# A minibinder on the β-sheet of the thioesterase YigI

The binder covers one face of a β-sheet in YigI, a medium/long-chain acyl-CoA thioesterase from Flavobacteriia. This surface mixes hydrophobic side chains with threonines and charged residues, and a lysine-rich loop borders it.

Target sequence: MTPEKKELIVASFNRSETLKFYNASLVECKTDFISIKIPKQQMMTRKHGMFNGAMIASLVDVSSGYAAVSHYDDDCYVVTVELKVNYLRPALGDYLLSKAYVIKGGKKISTIRTEIFTVDEKTSKETHVATSLVTMMRIK

The 71-residue minibinder meets this face with four strands, a loop and a helix.

Starting binder sequence: SKIKTYIIKEGDLTYITSIEADKKTKTLTFVLVILDKNGKEIDKEVQEVDLKKVPGMTDDAIDQRLEAYMN

Predicted structure:
């Protein structure tokens, strides 16, 4: 990834009011791989302290979008065509961690695999809580 | 194998994406057609993804993904 492309992604990430509201951090940003961290906050949990499924789906969508953007060298804009999330385990832990991989990047269509984990800060244990396959489309 | 179609309109362009799953080959095929404001095809892209070659996917995850297109 060129420094110029990374700067474009980081600037876009930092401009997002939604990601600021989530206290999200861009953990890894390289060609065909994006990782984002979201710490637990009361507004994003169910009664028993689990991250709710809507929050997990939101992280899948955002992480997959940036992964698709990372495939191209220029400034681009992508939209989500389709996503499917399979929820595997209760989302218990101190923060969410996404790992979004570009499986195949085409001229406009990208297929992204995004895995979601919860992480226990004391032990660093990752629990695999969701898996997804996402289709992104470049429109600019 | 079933085909799911999604239509996205942006400006004067219409993006039609068709997704077909083949359970025998465990592949997804994407066909994008772009239409202008008059409905004329101005671009097309075909992408095929072999789910067996996706790193970290188990056989069960592949089967679940393919089943999404059968319902």
């Amino acid at each position: 990834m060129t420094p110029e492309k990374k700067e474009l992604i980081v600037a876009s990430f930092n401009r997002s009011e939604t990601l600021k509201f989530y206290n999200a951090s861009l953990v890894e940003c390289k060609t065909d791989f994006i990782s984002i961290k979201i710490p637990k906050q009361q507004m994003m949990t169910r009664k028993h302290g689990m991250f709710n499924g809507a929050m997990i789906a939101s992280l899948v969508d955002v992480s997959s979008g940036y992964a698709a953007v990372s495939h191209y060298d220029d400034d681009c804009y992508v939209v989500t065509v389709e996503l499917k999330v399979n929820y595997l385990r209760p989302a218990l832990g101190d923060y969410l961690l996404s790992k979004a991989y570009v499986i195949k990047g085409g001229k406009k269509i990208s297929t992204i695999r995004t895995e979601i984990f919860t992480v226990d800060e004391k032990t660093s244990k990752e629990t695999h809580v969701a898996t997804s396959l996402v289709t992104m489309m470049r429109i600019k | 194998s079933k085909i799911k179609t999604y239509i996205i309109k942006e400006g004067d362009l219409t993006y039609i994406t068709s997704i077909e799953a083949d359970k025998k080959t465990k592949t997804l095929t994407f066909v994008l057609v772009i239409l202008d404001k008059n409905g004329k095809e101005i671009d097309k892209e075909v992408q095929e993804v072999d789910l067996k070659k996706v790193p970290g996917m188990t056989d069960d995850a592949i089967d679940q993904r393919l089943e999404a297109y059968m319902n």

All structures and binding outcomes here are predictions from a modeled interface, not measurements. Each variant is made from and compared with the parent sequence, the best design so far. Replacements are always in the binder.

## Variant 1: R65L

R65, on the binder's helix, forms a salt bridge with target E82 and rests against target L133. In the model, R65L seems to diminish affinity. The variant cannot be placed reliably on the target, but a plausible reading is that leucine offers nothing to the polar groups surrounding this position.

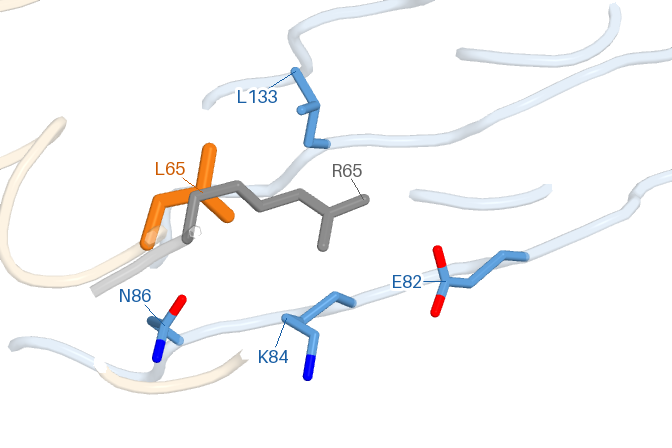
R65L, with the old side chain gray, the new one orange, and target E82, K84, N86 and L133 blue. In every panel, a dashed line is a polar contact in that particular model; the description keeps to bonds found in a majority of the models.

## Variant 2: E45M

E45, on the binder's fourth strand, lies against target G106, K107 and I109 and hydrogen-bonds to the backbone of K107, K108 and I109. Applied to this binder, E45M is predicted to be severely detrimental to binding. No dependable pose emerges. A carboxylate is well suited to a loop's backbone amides, and methionine probably cannot take over that role.

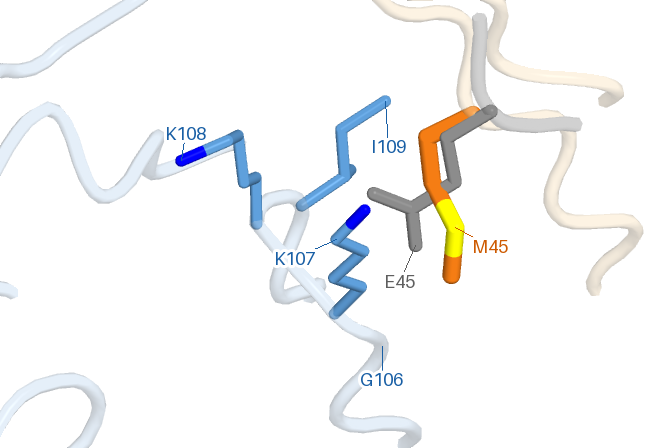
E45M, superimposed on the parent's pose, with target G106, K107, K108 and I109.

## Variant 3: R65M

Methionine, long and flexible, replaces the arginine that contacts target E82 and L133. In silico, R65M should lower affinity. Its contacts are uncertain, but together with leucine it suggests that a hydrophobic side chain alone is insufficient here.

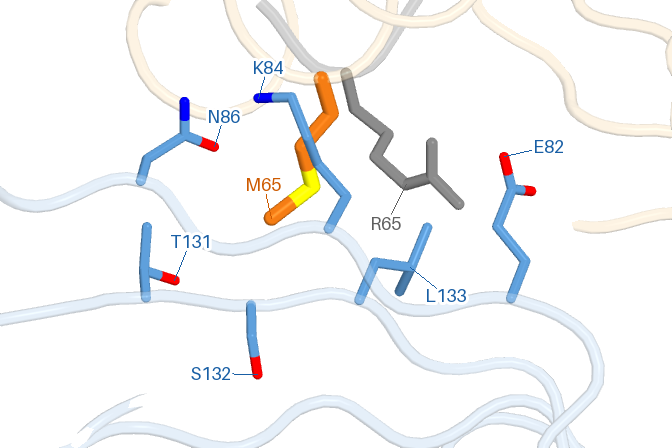
R65M beside target E82, K84, N86 and L133.

## Variant 4: E45L

Leucine replaces the glutamate bonded to the target backbone from K107 to I109. The E45L variant is expected to bind far less tightly than the parent sequence. The model settles on no trustworthy arrangement. Leucine's side chain cannot hydrogen-bond, so it presumably leaves the loop's amides without a partner.

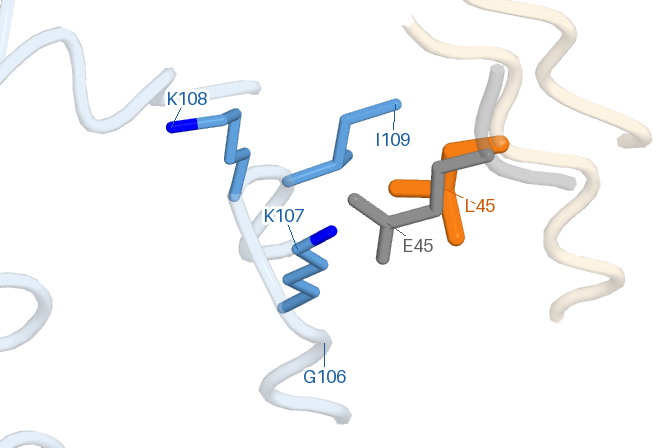
E45L, overlaid on the parent's pose, with target G106 through I109.

## Variant 5: Y15L

Y15, on the binder's second strand, covers target M137 and I139. Y15L seems to diminish predicted affinity. There is no reliable complex to inspect, though the broad aromatic ring likely spans these hydrophobic side chains better than the shorter leucine can.

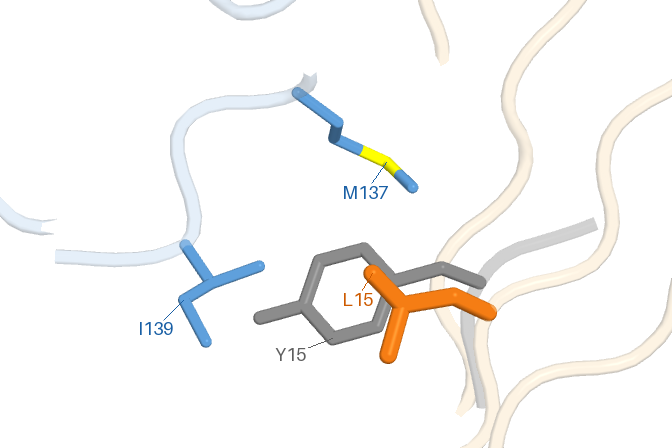
Y15L with target M137 and I139.

## Variant 6: A68I

A68, near the end of the binder's helix, touches target K84. A68I is predicted to be neutral for binding, and alanine stays. Isoleucine meets the same lysine and finds no new partner, so its extra bulk appears tolerated but unused.

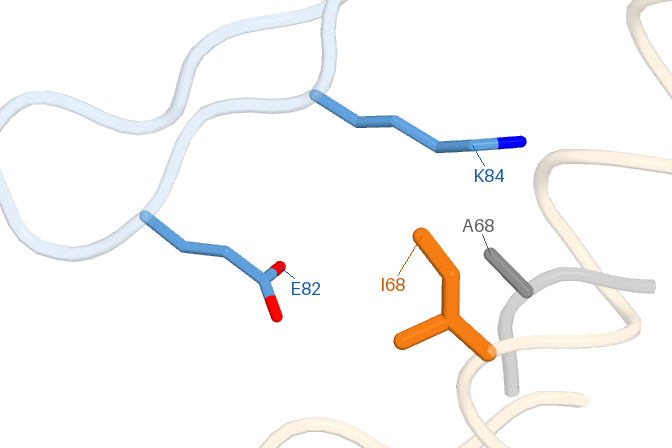
A68I next to target E82 and K84.

## Variant 7: Q64A

Q64, also on the helix, hydrogen-bonds to target N86. In silico, Q64A should not appreciably alter affinity, and it is not kept. The N86 bond disappears, while the alanine's backbone bonds to target K84, which now lies against binder R65 instead of A68. These small exchanges may cancel out.

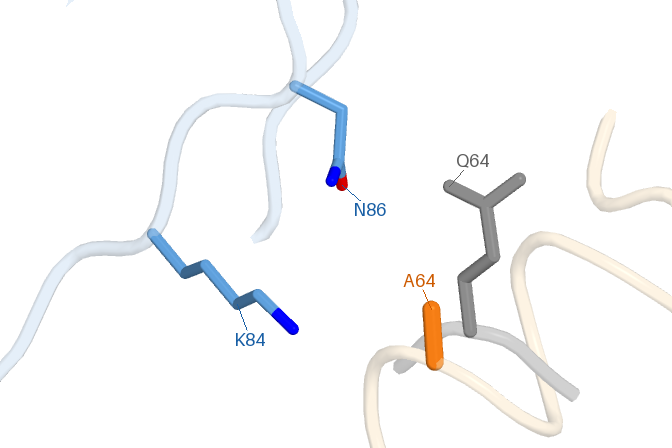
Q64A with target K84 and N86.

## Variant 8: A61Q

A61 sits on the binder's helix without any consistent target contact. The A61Q variant is predicted to bind far more tightly than the parent sequence, and it becomes the new parent.

Glutamine brushes target N86, L88, R113 and T131. In the binder's loop, V54 now leans on target R113 and the G56 backbone hydrogen-bonds to it. Binder Q47 gains contact with target I109, while binder A68 loses target K84. Glutamine's own contacts look too light to explain so large a gain, so it may also help seat the loop against R113.

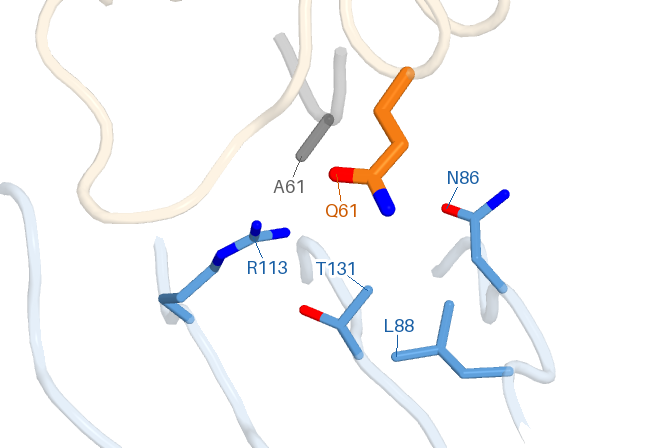
A61Q among target N86, L88, R113 and T131.

## Variant 9: I34V

I34, on the binder's third strand, lies against target K108. I34V seems to leave modeled affinity intact, and isoleucine stays. Valine still reaches the lysine, suggesting that the extra carbon is dispensable. Elsewhere, a salt bridge from binder E10 to target K140 is lost at no evident cost.

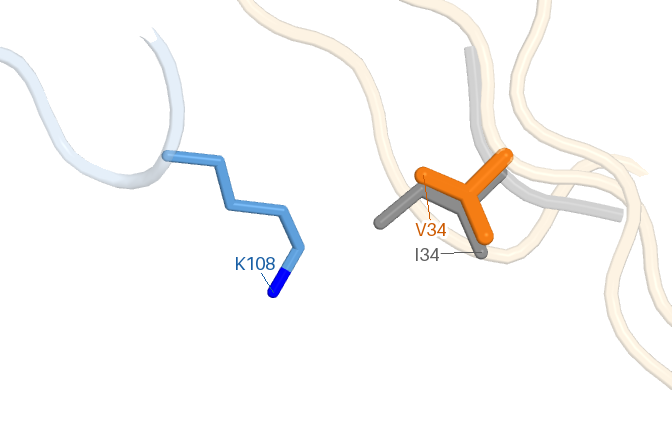
I34V beside target K108.

## Variant 10: R65H

In the current parent sequence, R65 pairs with target E82 and lies along K84. R65H is predicted to be neutral for binding and is not carried forward.

Histidine gives up the salt bridge and settles against target S132 and L133. Binder I8 and A68 gain contact with target V81 and K84, respectively, while binder E10 loses its bridge to K140 and binder Q47 loses its I109 packing and T111 bond. In this background, a polar side chain apparently serves as well as the charge pair.

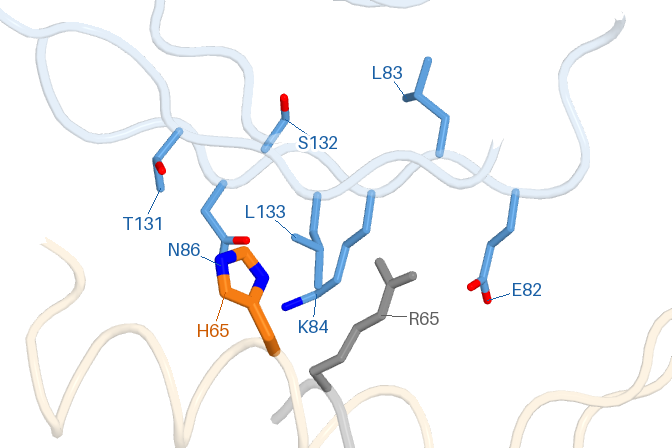
R65H with target E82, K84, N86, S132 and L133.

## Variant 11: Q61T

Binder Q61 lightly contacts target N86, L88, R113 and T131. In silico, Q61T should lower affinity. Threonine grazes only T131, and binder V54 loses its contact with R113. Polarity alone seems insufficient, and the position probably needs glutamine's reach. Threonine's β-branch may also suit the helix less well.

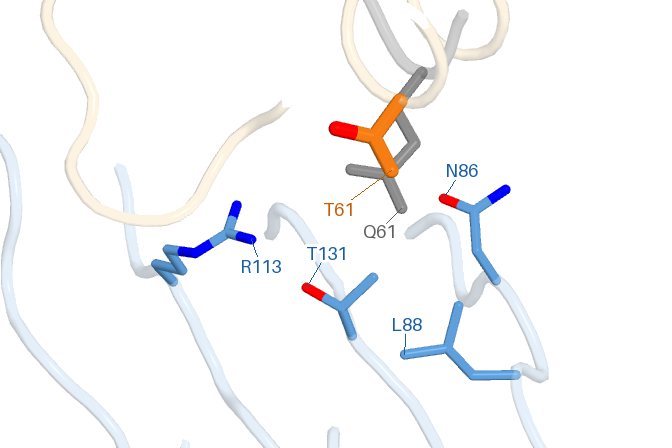
Q61T with target N86, L88, R113 and T131.

## Variant 12: P55L

P55, in the binder's loop, hydrogen-bonds through its backbone to target R113. The P55L variant is expected to bind less tightly than the parent sequence. Leucine keeps that bond, although binder E45 loses its packing against target I109. The local contacts do not explain the result; proline may help hold the loop's shape.

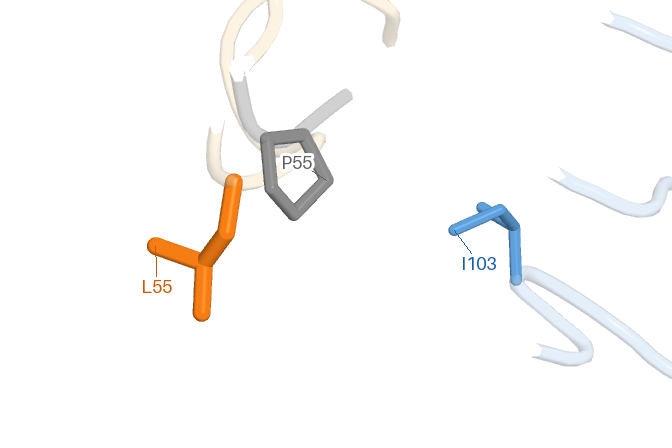
P55L near target I103.

## Variant 13: E10Y

E10, on the binder's first strand, touches target I139 and K140 and forms a salt bridge with the latter. E10Y seems to leave computed affinity intact, and glutamate stays. Tyrosine lies against both residues without the charge pair. Either its ring compensates, or the salt bridge contributes little.

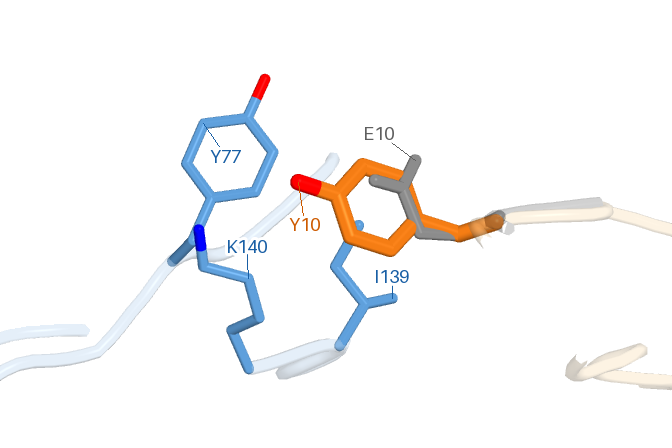
E10Y with target Y77, I139 and K140.

## Variant 14: L32F

L32, on the binder's third strand, nestles among target K108, I109 and M137. Applied to this binder, L32F is predicted to be severely detrimental to binding. The complex cannot be modeled with confidence. Both side chains are hydrophobic, so shape is the likely problem: a rigid ring may not fit where leucine does.

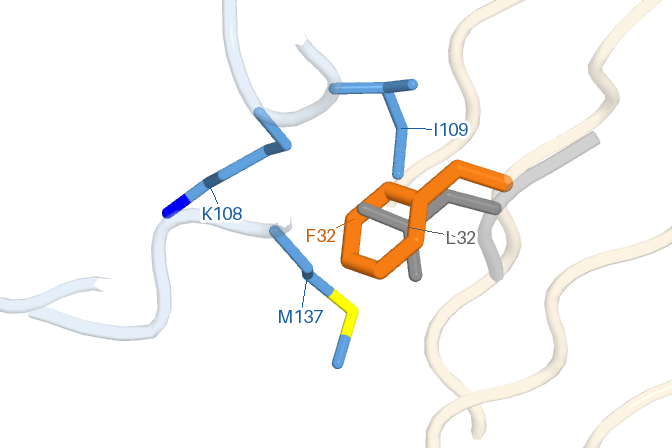
L32F among target K108, I109 and M137.

## Variant 15: F30K

F30, on the same binder strand, rests on target I109 and T135. In silico, F30K should raise affinity, and it joins A61Q in the parent sequence.

Lysine keeps the I109 contact and hydrogen-bonds to target T111 and T135. Binder Q47 gains a bond to the backbone of target K104, while binder E10 loses its bridge to K140. Lysine seems to match this mixed patch, offering a hydrocarbon stem to the isoleucine and an amino group to the threonine hydroxyls.

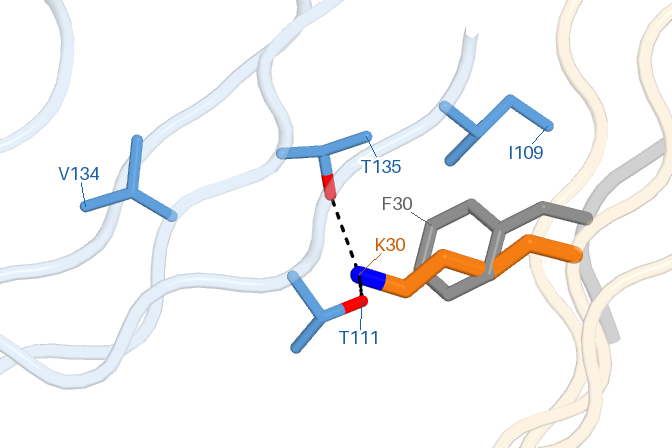
F30K with target I109, T111, V134 and T135.

## Variant 16: E45P

Proline replaces the glutamate that grips the target backbone at K107, K108 and I109. The E45P variant is predicted to bind far less tightly than the parent sequence. Proline touches only K108, and the hydrogen bonds are gone. Their loss is the simplest explanation, though proline may also distort the binder's strand.

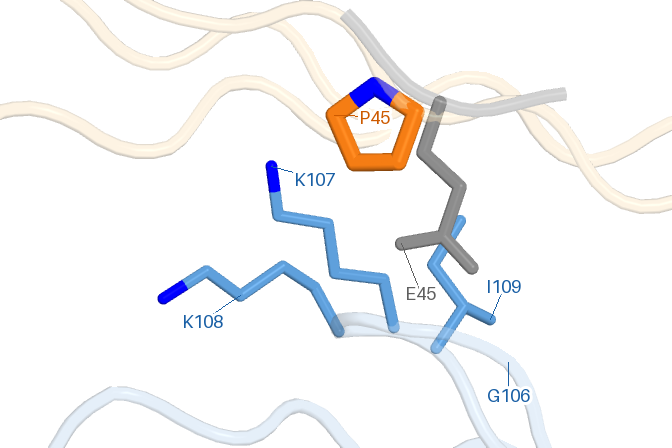
E45P with target G106, K107, K108 and I109.

## Variant 17: E45M

Methionine returns at position 45, now alongside F30K+A61Q, where glutamate still bonds to the same target backbone. In the model, E45M seems to diminish affinity sharply, again without a dependable pose. The gains elsewhere apparently cannot make up for releasing this loop.

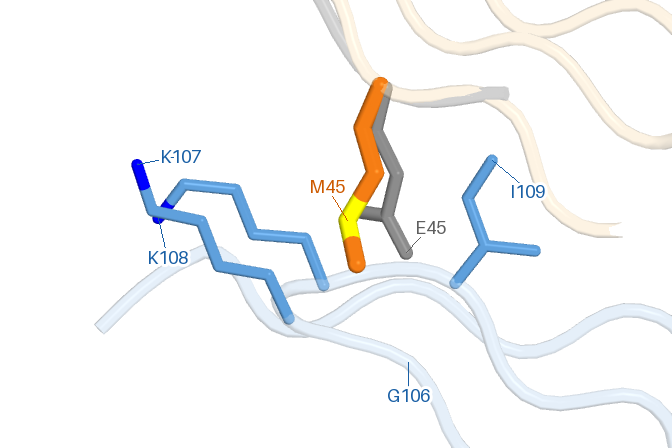
E45M, laid onto the current parent's pose, with target G106 through I109.

## Variant 18: Q64T

Binder Q64 now makes only glancing contact with target N86. Q64T is predicted to be neutral for binding, and glutamine stays. Threonine skims N86 in much the same way. As with alanine, the result suggests that little depends on this side chain.

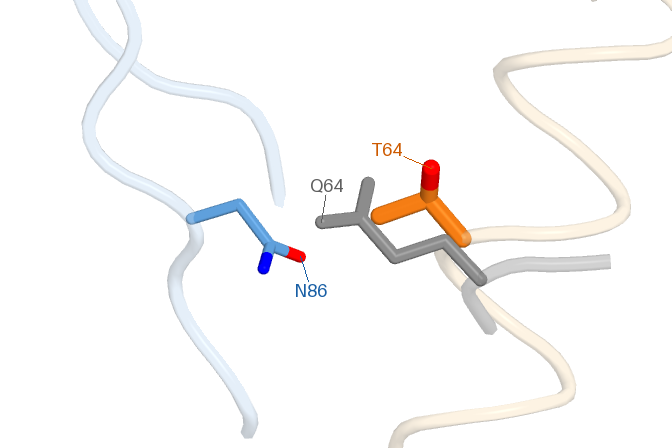
Q64T beside target N86.

## Variant 19: R65Q

In this parent sequence, binder R65 rests on target L133 with no salt bridge to E82. In silico, R65Q should raise affinity, and it is kept.

Glutamine lies against target K84 and L133 and hydrogen-bonds to N86, while binder Q47 loses its packing against target I109. The benefit probably comes from combining packing with a well-placed amide, which leucine, methionine and histidine lack, although those replacements are made in earlier parents.

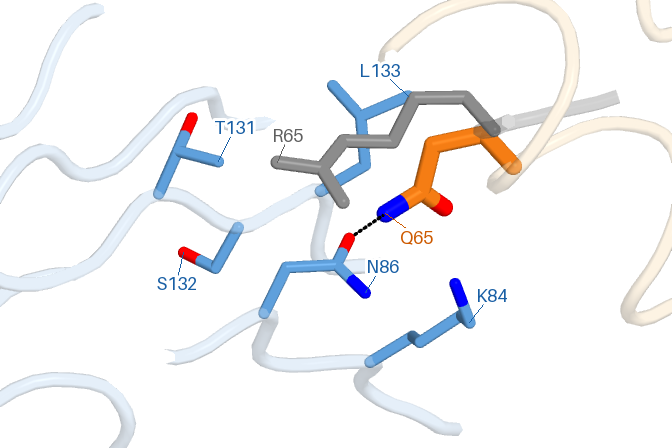
R65Q with target K84, N86, T131, S132 and L133.

## The best design

The best design is variant 19, which carries F30K+A61Q+R65Q. It is predicted to bind far more tightly than the starting sequence, and its interface is modeled with confidence. In this complex, binder Q61 hydrogen-bonds to target R113 and rests against T131.

Final binder sequence: SKIKTYIIKEGDLTYITSIEADKKTKTLTKVLVILDKNGKEIDKEVQEVDLKKVPGMTDDQIDQQLEAYMN

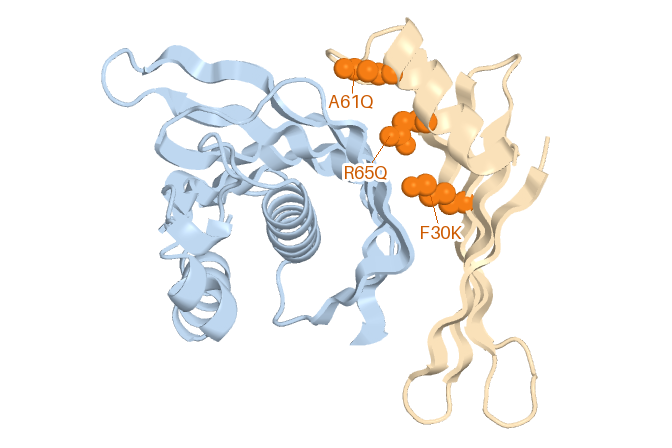
The whole final complex, with the target pale blue, the binder pale orange and the side chains that differ from the start as orange spheres.

## What this target wants from a binder

On the binder's strands, the predictions strongly favor glutamate at 45, bonded to the target backbone from K107 to I109, and leucine at 32, fitted among target K108, I109 and M137. They prefer tyrosine to leucine at 15, over target M137 and I139, and lysine to phenylalanine at 30, where target T111 and T135 offer hydrogen bonds.

On the helix, they favor glutamine at 61, reaching target R113 and T131, and at 65, engaging target K84, N86 and L133. Proline is preferred to leucine at 55 in the preceding loop. Binder positions 10, 34, 64 and 68 tolerate the replacements tried. Binder Y6, I8, T17, I19 and Y69 cover target V81 and E82, and binder D43 and Q47 add polar contacts around the lysine-rich loop, but their preferences remain untested.

The predictions argue against removing the carboxylate at 45, putting a bulky ring at 32, shortening 15 or 61, and making 65 purely hydrophobic. Overall, they favor closely fitted packing and polar side chains that reach their partners over added hydrophobic bulk.